Q: A tryptophan sits on a helix near the end of this target, a DUF7344 domain-containing protein from Halobacteria, with acidic residues and histidines nearby in the sequence.

The target is: MTEIRGKIDGQHGPPLDDFFEAMADRHRRHVLYYFREHDEDVASTADLVSFLLEHDSDRPERETVATRLHHVTLPKLADCGLLEYDPRSETVRYRDDHRFEDCIDHSAWTEFQST

The starting binder, a nanobody, is: QVQLQESGGGLVQPGGSLRLSCAASGTTRPLYLLGWYRQAPGKERELVASITRSGIANYAESVEGRFTISRDNVKNTLYLQMNSLKPEDTAMYYCRDVYGSSWGQGTQVTVSS

Predicted structure:
């Protein structure tokens, strides 16, 4: 997808299908939960790794989570239009979209219901 | 660090009403998803109701139509209006910042004839 094409429709944010595709993965959901909990739209990948480790009962190694975040999770969220990821600065900028806030919050309620 | 304090519990007869309050302090950031949980003796803690910052509420089936959750974002206070109380509503009720790990200490609700 090129910058020119995004300009024509870019004011609406991501299509609904792309949002639900982003929500279909546990790690992608937890990145979105991170930004719902914190006031700032910008985070380091280190902070995201720490958050993911806190909520993973399988106790994966930090390096494994960091590698997956860098190569899989963040690129997919960026392709869906929910955030921007700069791997050189290790910085993530969340693209707040009020259309999806309640859906993300309800998903968190469902995932954390018995914990 | 958010601190949560519940109040308003007590002893009531079946069919009675109570209004629970939860005051949040220790933060100026928005609390996006707040919830009431309850735990009866010998049972697991369960979610009773939740409310988003924008005011969208969800309820457990067992309390829908009888309980109303609300919040005051200026005062950082969460409420639970409980009507038509039944003995099975007897439990310790906790308020929670759902995204965080913060819990209140709880307030006891006892419904007995």
């Amino acid at each position: 997808m090129t910058e020119i094409r995004g300009k024509i429709d870019g004011q609406h944010g991501p299509p609904l299908d792309d949002f639900f595709e982003a929500m279909a993965d546990r790690h992608r959901r937890h990145v979105l939960y991170y930004f719902r909990e914190h006031d700032e739209d910008v985070a380091s990948t280190a902070d995201l790794v720490s958050f993911l480790l806190e909520h993973d009962s399988d106790r994966p190694e930090r390096e494994t989570v960091a590698t997956r975040l860098h190569h899989v999770t963040l690129p997919k969220l960026a392709d869906c239009g929910l955030l921007e990821y700069d791997p050189r600065s290790e910085t993530v900028r969340y693209r707040d979209d009020h259309r999806f806030e309640d859906c993300i919050d309800h998903s968190a309620w469902t995932e954390f219901q018995s914990t | 660090q958010v601190q949560l304090q519940e109040s308003g519990g007590g002893l009531v007869q079946p069919g009675g009403s109570l209004r629970l309050s939860c005051a949040a302090s220790g933060t100026t950031r928005p609390l996006y998803l707040l919830g009431w949980y309850r735990q009866a003796p010998g049972k697991e803690r369960e979610l009773v109701a939740s409310i988003t910052r924008s005011g969208i509420a969800n309820y457990a089936e067992s309390v829908e139509g009888r309980f109303t959750i609300s919040r005051d974002n200026v005062k950082n206070t969460l409420y639970l209006q409980m009507n038509s109380l039944k003995p099975e509503d007897t439990a310790m009720y906790y308020c929670r910042d759902v995204y965080g790990s913060s819990w209140g200490q709880g307030t006891q609700v006892t419904v007995s004839s």

Where does it sit?

A: It has no reliable placement to begin with. Every structure and outcome here is a model's prediction, untested by experiment. Numbering runs sequentially along each chain, without an antibody scheme, and substitutions are always in the binder. Each design is built on and compared with the best so far, the baseline.

Q: What's your best estimate for Thr52 to Phe in CDR2: does it strengthen, weaken or preserve binding?

A: Weakens, by this estimate. Neither version has a dependable pose, so contacts cannot say why.

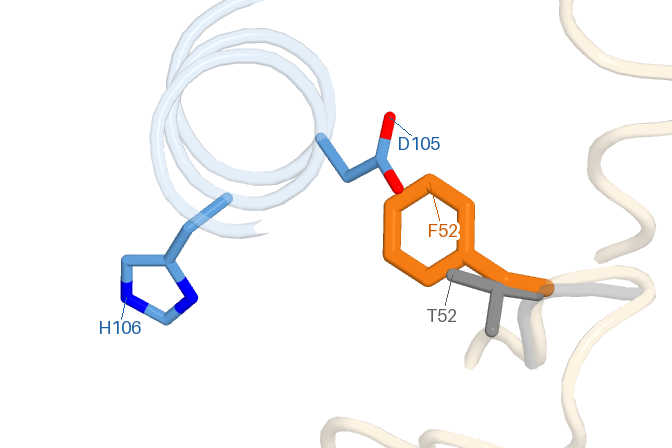
Thr52 to Phe near target Asp105 and His106, with the old binder overlaid on the new pose, the old side chain gray, the new orange and target residues blue. Each close-up shows one of several predicted models, with close polar atoms joined by dashes; the description keeps to bonds found in a majority of the models.

Q: How do Thr52 to Ile and Asn58 to Phe, both in CDR2, affect the bound state?

A: It is predicted to be destabilised. The more hydrophobic loop still finds no clear site.

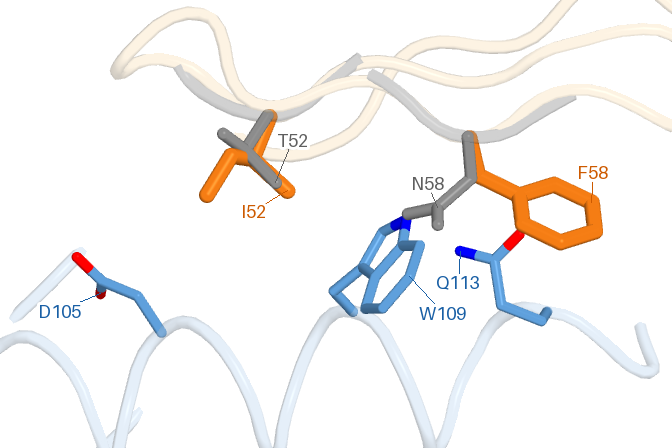
Thr52 to Ile and Asn58 to Phe near target Asp105, Trp109 and Gln113, old binder overlaid.

Q: Is Leu33 to Trp in CDR1 an improvement over the baseline?

A: No, a predicted step backward. The placement stays uncertain with the larger side chain.

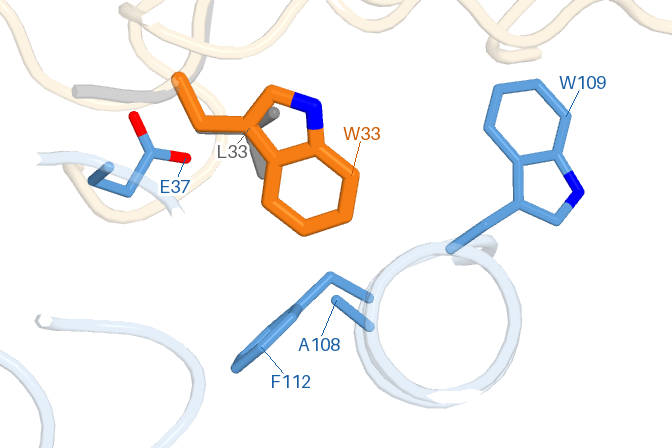
Leu33 to Trp near target Glu37, Trp109 and Phe112, old binder overlaid.

Q: Tell me whether Arg29 to Ala in CDR1, with Ser54 to Tyr in CDR2, affects binding.

A: It seems to: modelled binding weakens, with no trustworthy contacts to explain it.

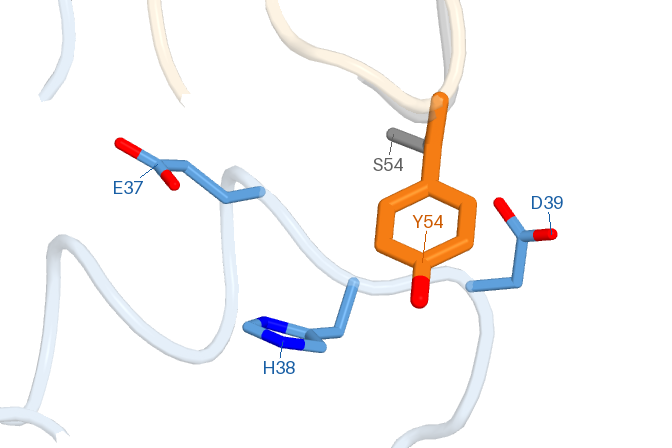
Ser54 to Tyr near target Glu37, His38 and Asp39, old binder overlaid.

Q: How's binding affected by Tyr32 to Phe in CDR1 plus Ser54 to Leu?

A: Negatively, in the prediction. Both positions lose a hydroxyl, and the pose remains unresolved.

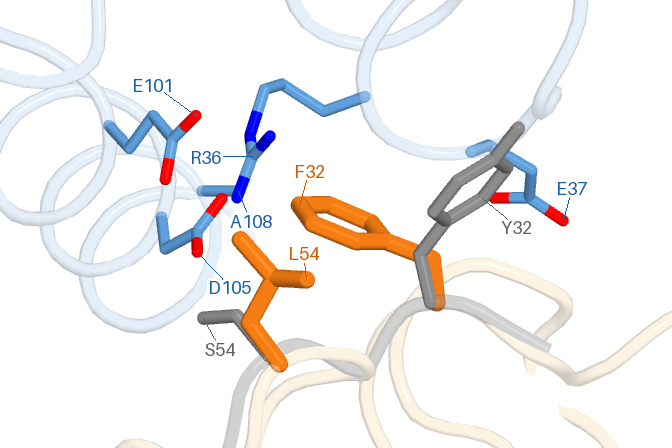
Tyr32 to Phe and Ser54 to Leu near target Arg36, Glu37 and Asp105, old binder overlaid.

Q: What's the binding outcome of Leu33 to Lys with Tyr99 to His in CDR3?

A: A predicted reduction, again without a settled pose, and neither substitution can be singled out.

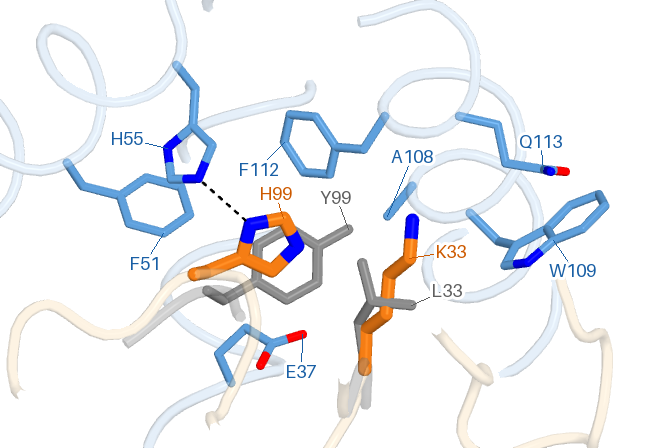
Leu33 to Lys and Tyr99 to His near target Glu37, His55 and Trp109, old binder overlaid.

Q: Would you estimate that Ser50 to Arg in CDR2 strengthens, weakens or preserves binding?

A: Weakens, by this estimate. The target is acidic, but a positive charge here yields no definite placement.

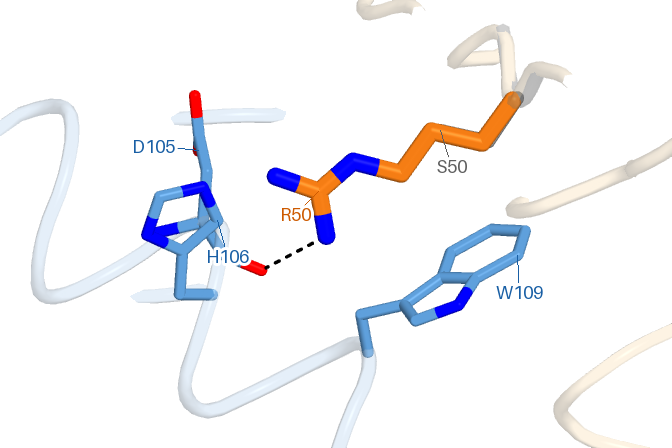
Ser50 to Arg near target Asp105, His106 and Trp109, old binder overlaid.

Q: How would you characterise the impact of Tyr32 to Glu on the bound state?

A: The modelled bound state is stabilised, and this becomes the baseline. A credible pose appears, with Glu32 forming a salt bridge to target Arg36. Pairing with that particular positive charge probably helps locate the binder on an acidic surface.

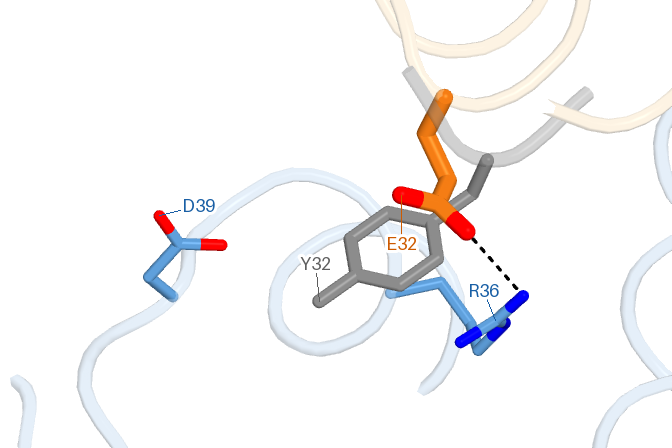
Tyr32 to Glu beside target Arg36 and Asp39.

Q: Binder Thr28, in CDR1, makes no consistent contact. Is Thr28 to Gly an improvement?

A: No, it's computed as a step backward. Gly28 finds no steady partner either, although binder Arg29 gains a salt bridge to target Asp39. The contacts don't explain the decline.

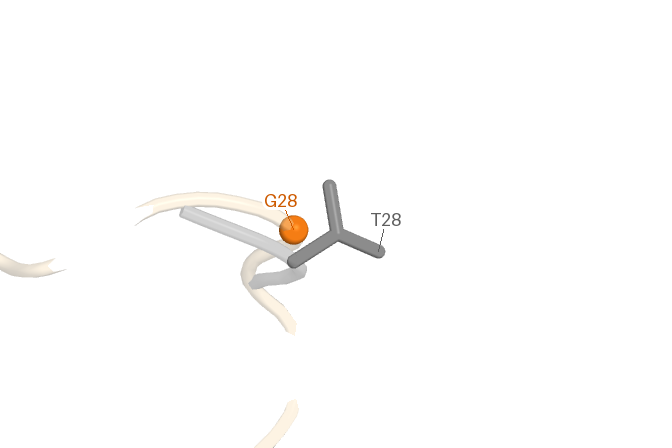
Thr28 to Gly, with no target residue close enough to draw.

Q: Binder Asn58 grazes target His106 and Trp109. Binder Tyr99 rests against target Tyr33, Arg36, Glu37, Asp105 and Ala108, hydrogen-bonding to Asp105 and, through its backbone, His55. Does Asn58 to Val with Tyr99 to Arg affect binding?

A: It seems to: predicted binding weakens sharply and the pose becomes uncertain. Replacing a well-packed ring with a positive charge beside target Arg36 is a plausible cause, though Val58 may contribute.

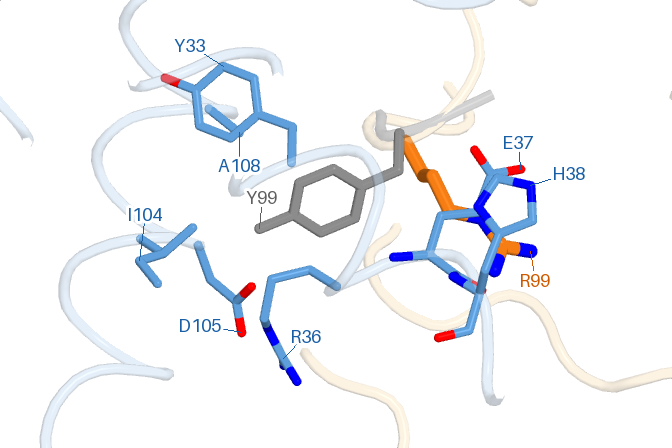
Tyr99 to Arg, overlaid on the earlier pose, near target Tyr33, Arg36 and Asp105.

Q: In CDR3, Val98 lies against target Ala108 and Phe112, while Gly100 brushes target His55. How's binding affected by Val98 to Gly with Gly100 to Tyr?

A: Very negatively, the model suggests, and no clear pose survives. Lost hydrophobic packing at 98, crowding at 100, or both could be responsible.

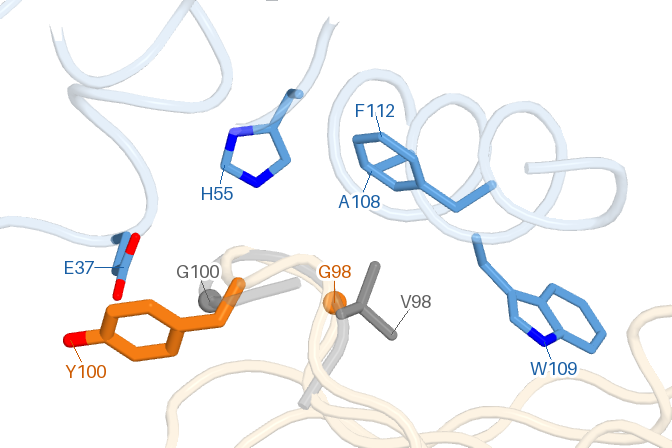
Val98 to Gly and Gly100 to Tyr, overlaid on the earlier pose, near target His55, Ala108 and Phe112.

Q: Binder Arg29 just reaches target Glu37, and Tyr99 has its hydrogen bond to target Asp105. What's the outcome of Arg29 to Ser with Tyr99 to Phe?

A: A large reduction in predicted binding, with no reliable placement. Phe keeps the ring but lacks the hydroxyl, hinting that this bond matters. Removing a positive charge near an acidic residue could also hurt.

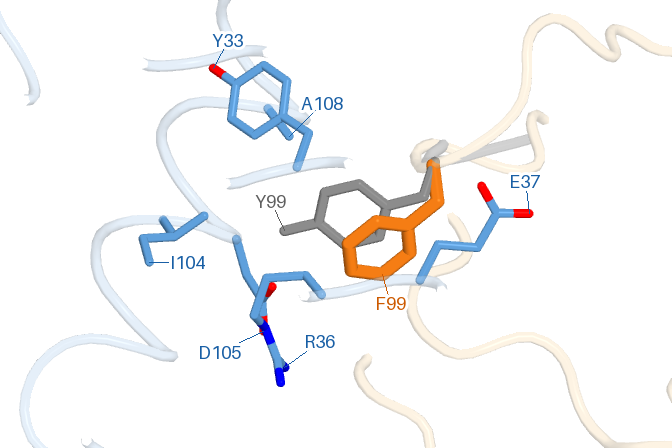
Tyr99 to Phe, overlaid on the earlier pose, near target Tyr33, Arg36 and Asp105.

Q: Pro30 in CDR1 has no steady partner, and Gly100 only skims target His55. Do Pro30 to Arg and Gly100 to Ser strengthen, weaken or preserve binding?

A: Strengthen, by this estimate, and both are kept. Arg30 lies against target Asp39, while Ser100 lightly meets target Glu37 and His55. The framework shifts too: binder Tyr37 leaves target Trp109 and Gln113 to hydrogen-bond with the backbone of Phe112, and binder Arg45 and Leu47 pair backbone to backbone with target Thr115 and Gln113 respectively. Arginine probably suits the acidic loop, but its share isn't isolated.

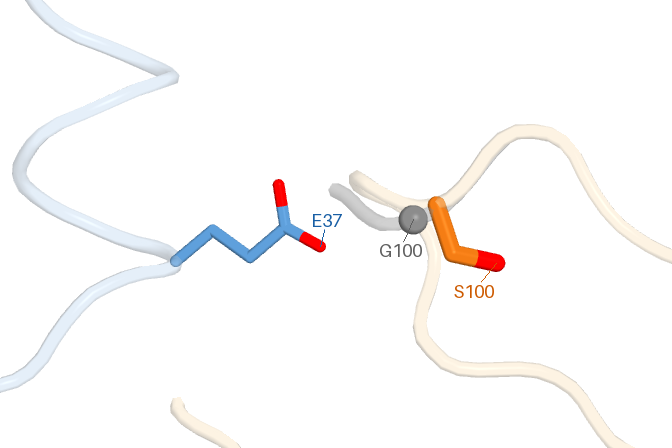
Gly100 to Ser beside target Glu37.

Q: Binder Glu32 packs and pairs with target Arg36, but lies near the like-charged Asp39. Ser101 in CDR3 grazes target Glu54 and His55. What do Glu32 to Ile and Ser101 to Ile do to the bound state?

A: It is strongly destabilised in the model, and the pose loses definition. Isoleucine cannot form the salt bridge, which likely outweighs any relief from repulsion, though Ile101 may also fit poorly.

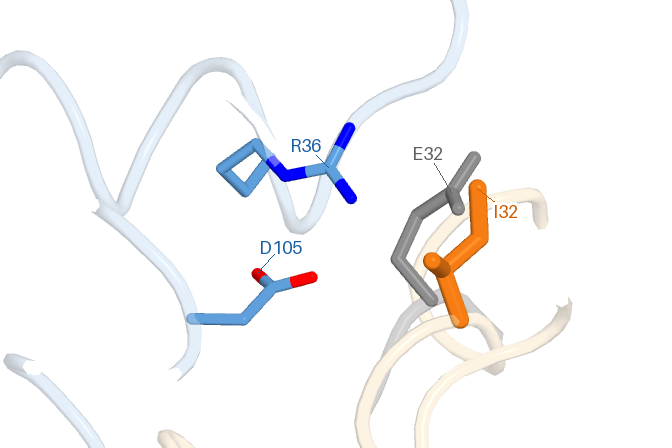
Glu32 to Ile, overlaid on the earlier pose, near target Arg36 and Asp105.

Q: Binder Thr28 now brushes target Asp39, and Ser101 still skims target Glu54 and His55. Is Thr28 to Gly with Ser101 to Pro an improvement?

A: Yes, a predicted improvement, and both join the baseline. Gly28 makes a backbone-to-backbone hydrogen bond with target Asp39, and Pro101 settles against target Glu54 and His55. Binder Arg29 trades its bond to the backbone of target Glu37 for packing against Glu37 and His38 and a hydrogen bond to His38. Since Gly28 alone fared worse earlier, the gain may come from proline stiffening CDR3, or glycine may help only in this altered setting.

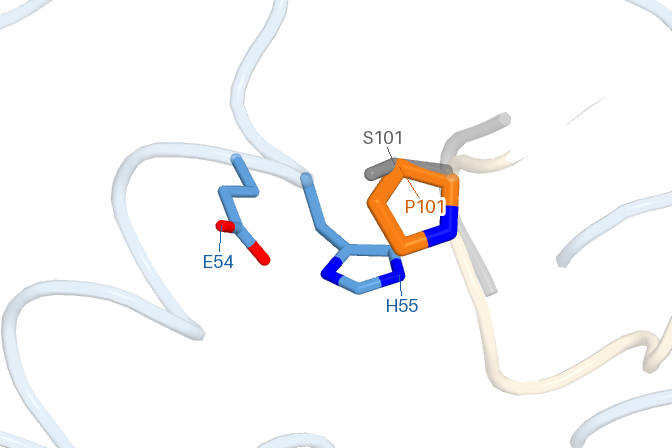
Ser101 to Pro beside target Glu54 and His55.

Q: Binder Arg30 now lies along target Glu37 to Asp39, bonds to the backbone of Phe35, Glu37 and His38, and forms a salt bridge with Asp41. Binder Tyr99 keeps its pocket and hydrogen bonds. Does Arg30 to Asn with Tyr99 to Val affect binding?

A: It seems to: computed binding weakens greatly, leaving no dependable pose. Both replacements are shorter, so two anchors are probably lost together.

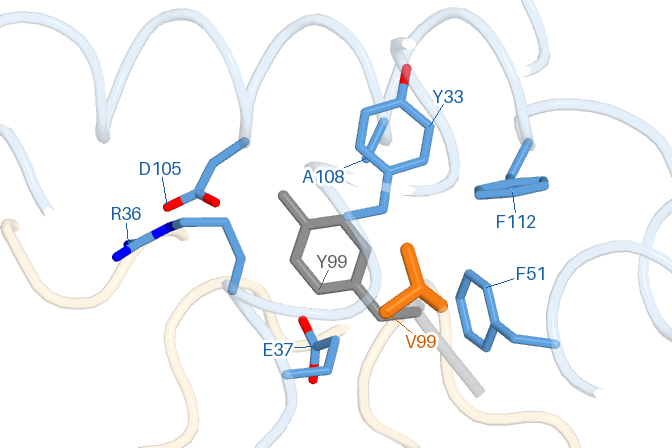
Tyr99 to Val near target Tyr33, Arg36, Glu37 and Asp105.

Q: Binder Gly28 has its backbone bond to target Asp39, and Asn58 rests on target Trp109. How's binding affected by Gly28 to Ile with Asn58 to Lys?

A: Very negatively, by prediction, with the placement in doubt. Branched isoleucine might restrict the loop's shape, or lysine might sit badly against the tryptophan; this design can't separate them.

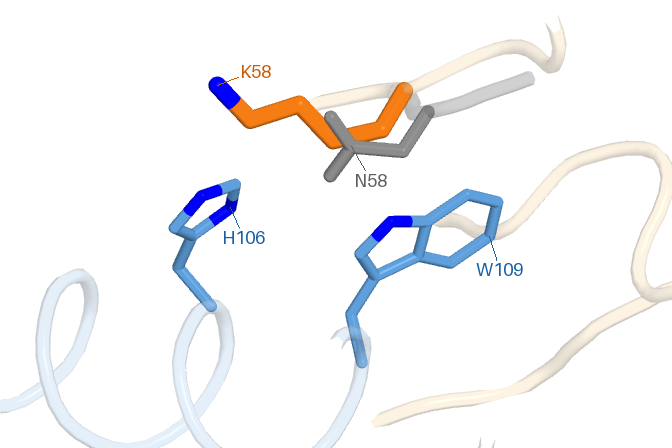
Asn58 to Lys near target His106 and Trp109.

Q: Binder Ser50 also lies against target Trp109, and Arg96 in CDR3 just reaches target Thr115. What's the outcome of Ser50 to Thr with Arg96 to Val?

A: No meaningful shift in predicted binding, so the baseline stays. Thr50 keeps the tryptophan contact, while Val96 has no steady partner. Apparently an extra methyl fits at 50, and the light contact at 96 adds little.

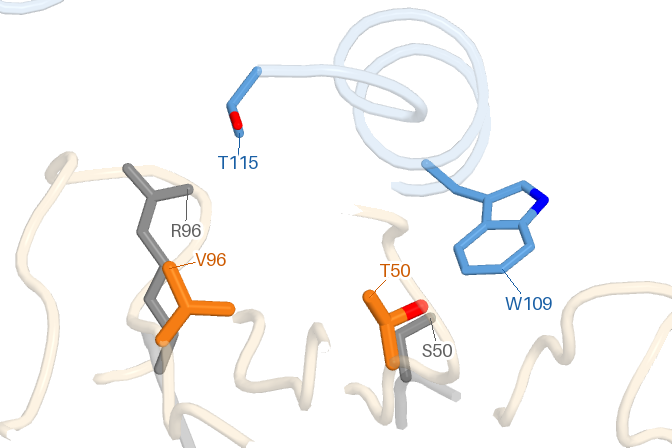
Ser50 to Thr and Arg96 to Val with target Trp109 and Thr115.

Q: Binder Ser100 lightly touches target Glu37 and His55. Does Ser100 to Gln strengthen, weaken or preserve binding?

A: Weakens it greatly, by this estimate. Gln100 reaches target Glu37, His38, Phe51 and His55, but only glancingly. Those contacts don't explain so large a drop, though limited room would fit both this result and the earlier design containing Tyr100.

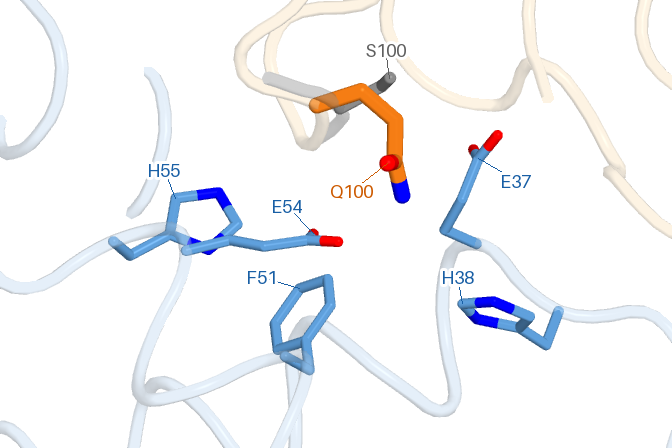
Ser100 to Gln near target Glu37, His38, Phe51 and His55.

Q: Which design is best overall?

A: The one carrying Thr28 to Gly, Pro30 to Arg, Tyr32 to Glu, Gly100 to Ser and Ser101 to Pro. It is predicted to bind far better than the start, with a confidently modelled interface.

Its sequence is: QVQLQESGGGLVQPGGSLRLSCAASGTGRRLELLGWYRQAPGKERELVASITRSGIANYAESVEGRFTISRDNVKNTLYLQMNSLKPEDTAMYYCRDVYSPSWGQGTQVTVSS

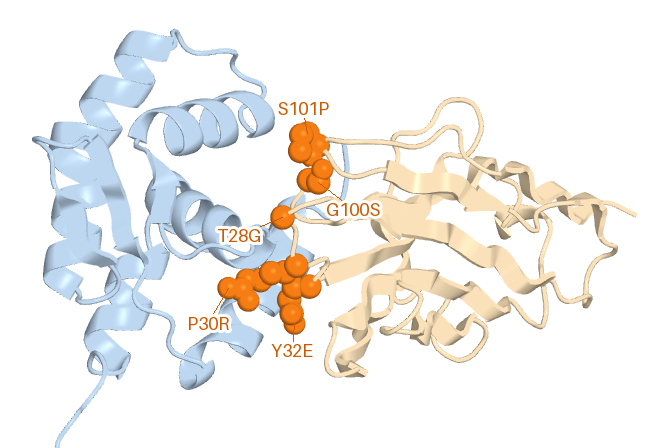
The final complex, target pale blue and binder pale orange, with side chains that differ from the start as orange spheres.

Q: What does this target want from a binder?

A: The predictions favor precisely placed charges in CDR1: glutamate at 32 for target Arg36, the only gain traced to a single substitution, and arginines at 29 and 30 for target Glu37 and Asp41. Glycine at 28 accompanies a backbone bond to target Asp39.

In CDR3, they favor hydrophobic Val98 against target Phe112, Tyr99 with its ring packed and its hydroxyl available to target Asp105, a small residue at 100, and proline at 101 against target Glu54 and His55. Binder Leu47, Ser50 and Asn58 cover target Trp109, while the framework hydrogen-bonds to the target's tail.

They disfavor bulk at 100 and, on the less certain evidence of paired substitutions, giving up Arg30, Glu32, Val98 or Tyr99. Adding large aromatics at 33 or 52, or arginine at 50, only set the starting binder back.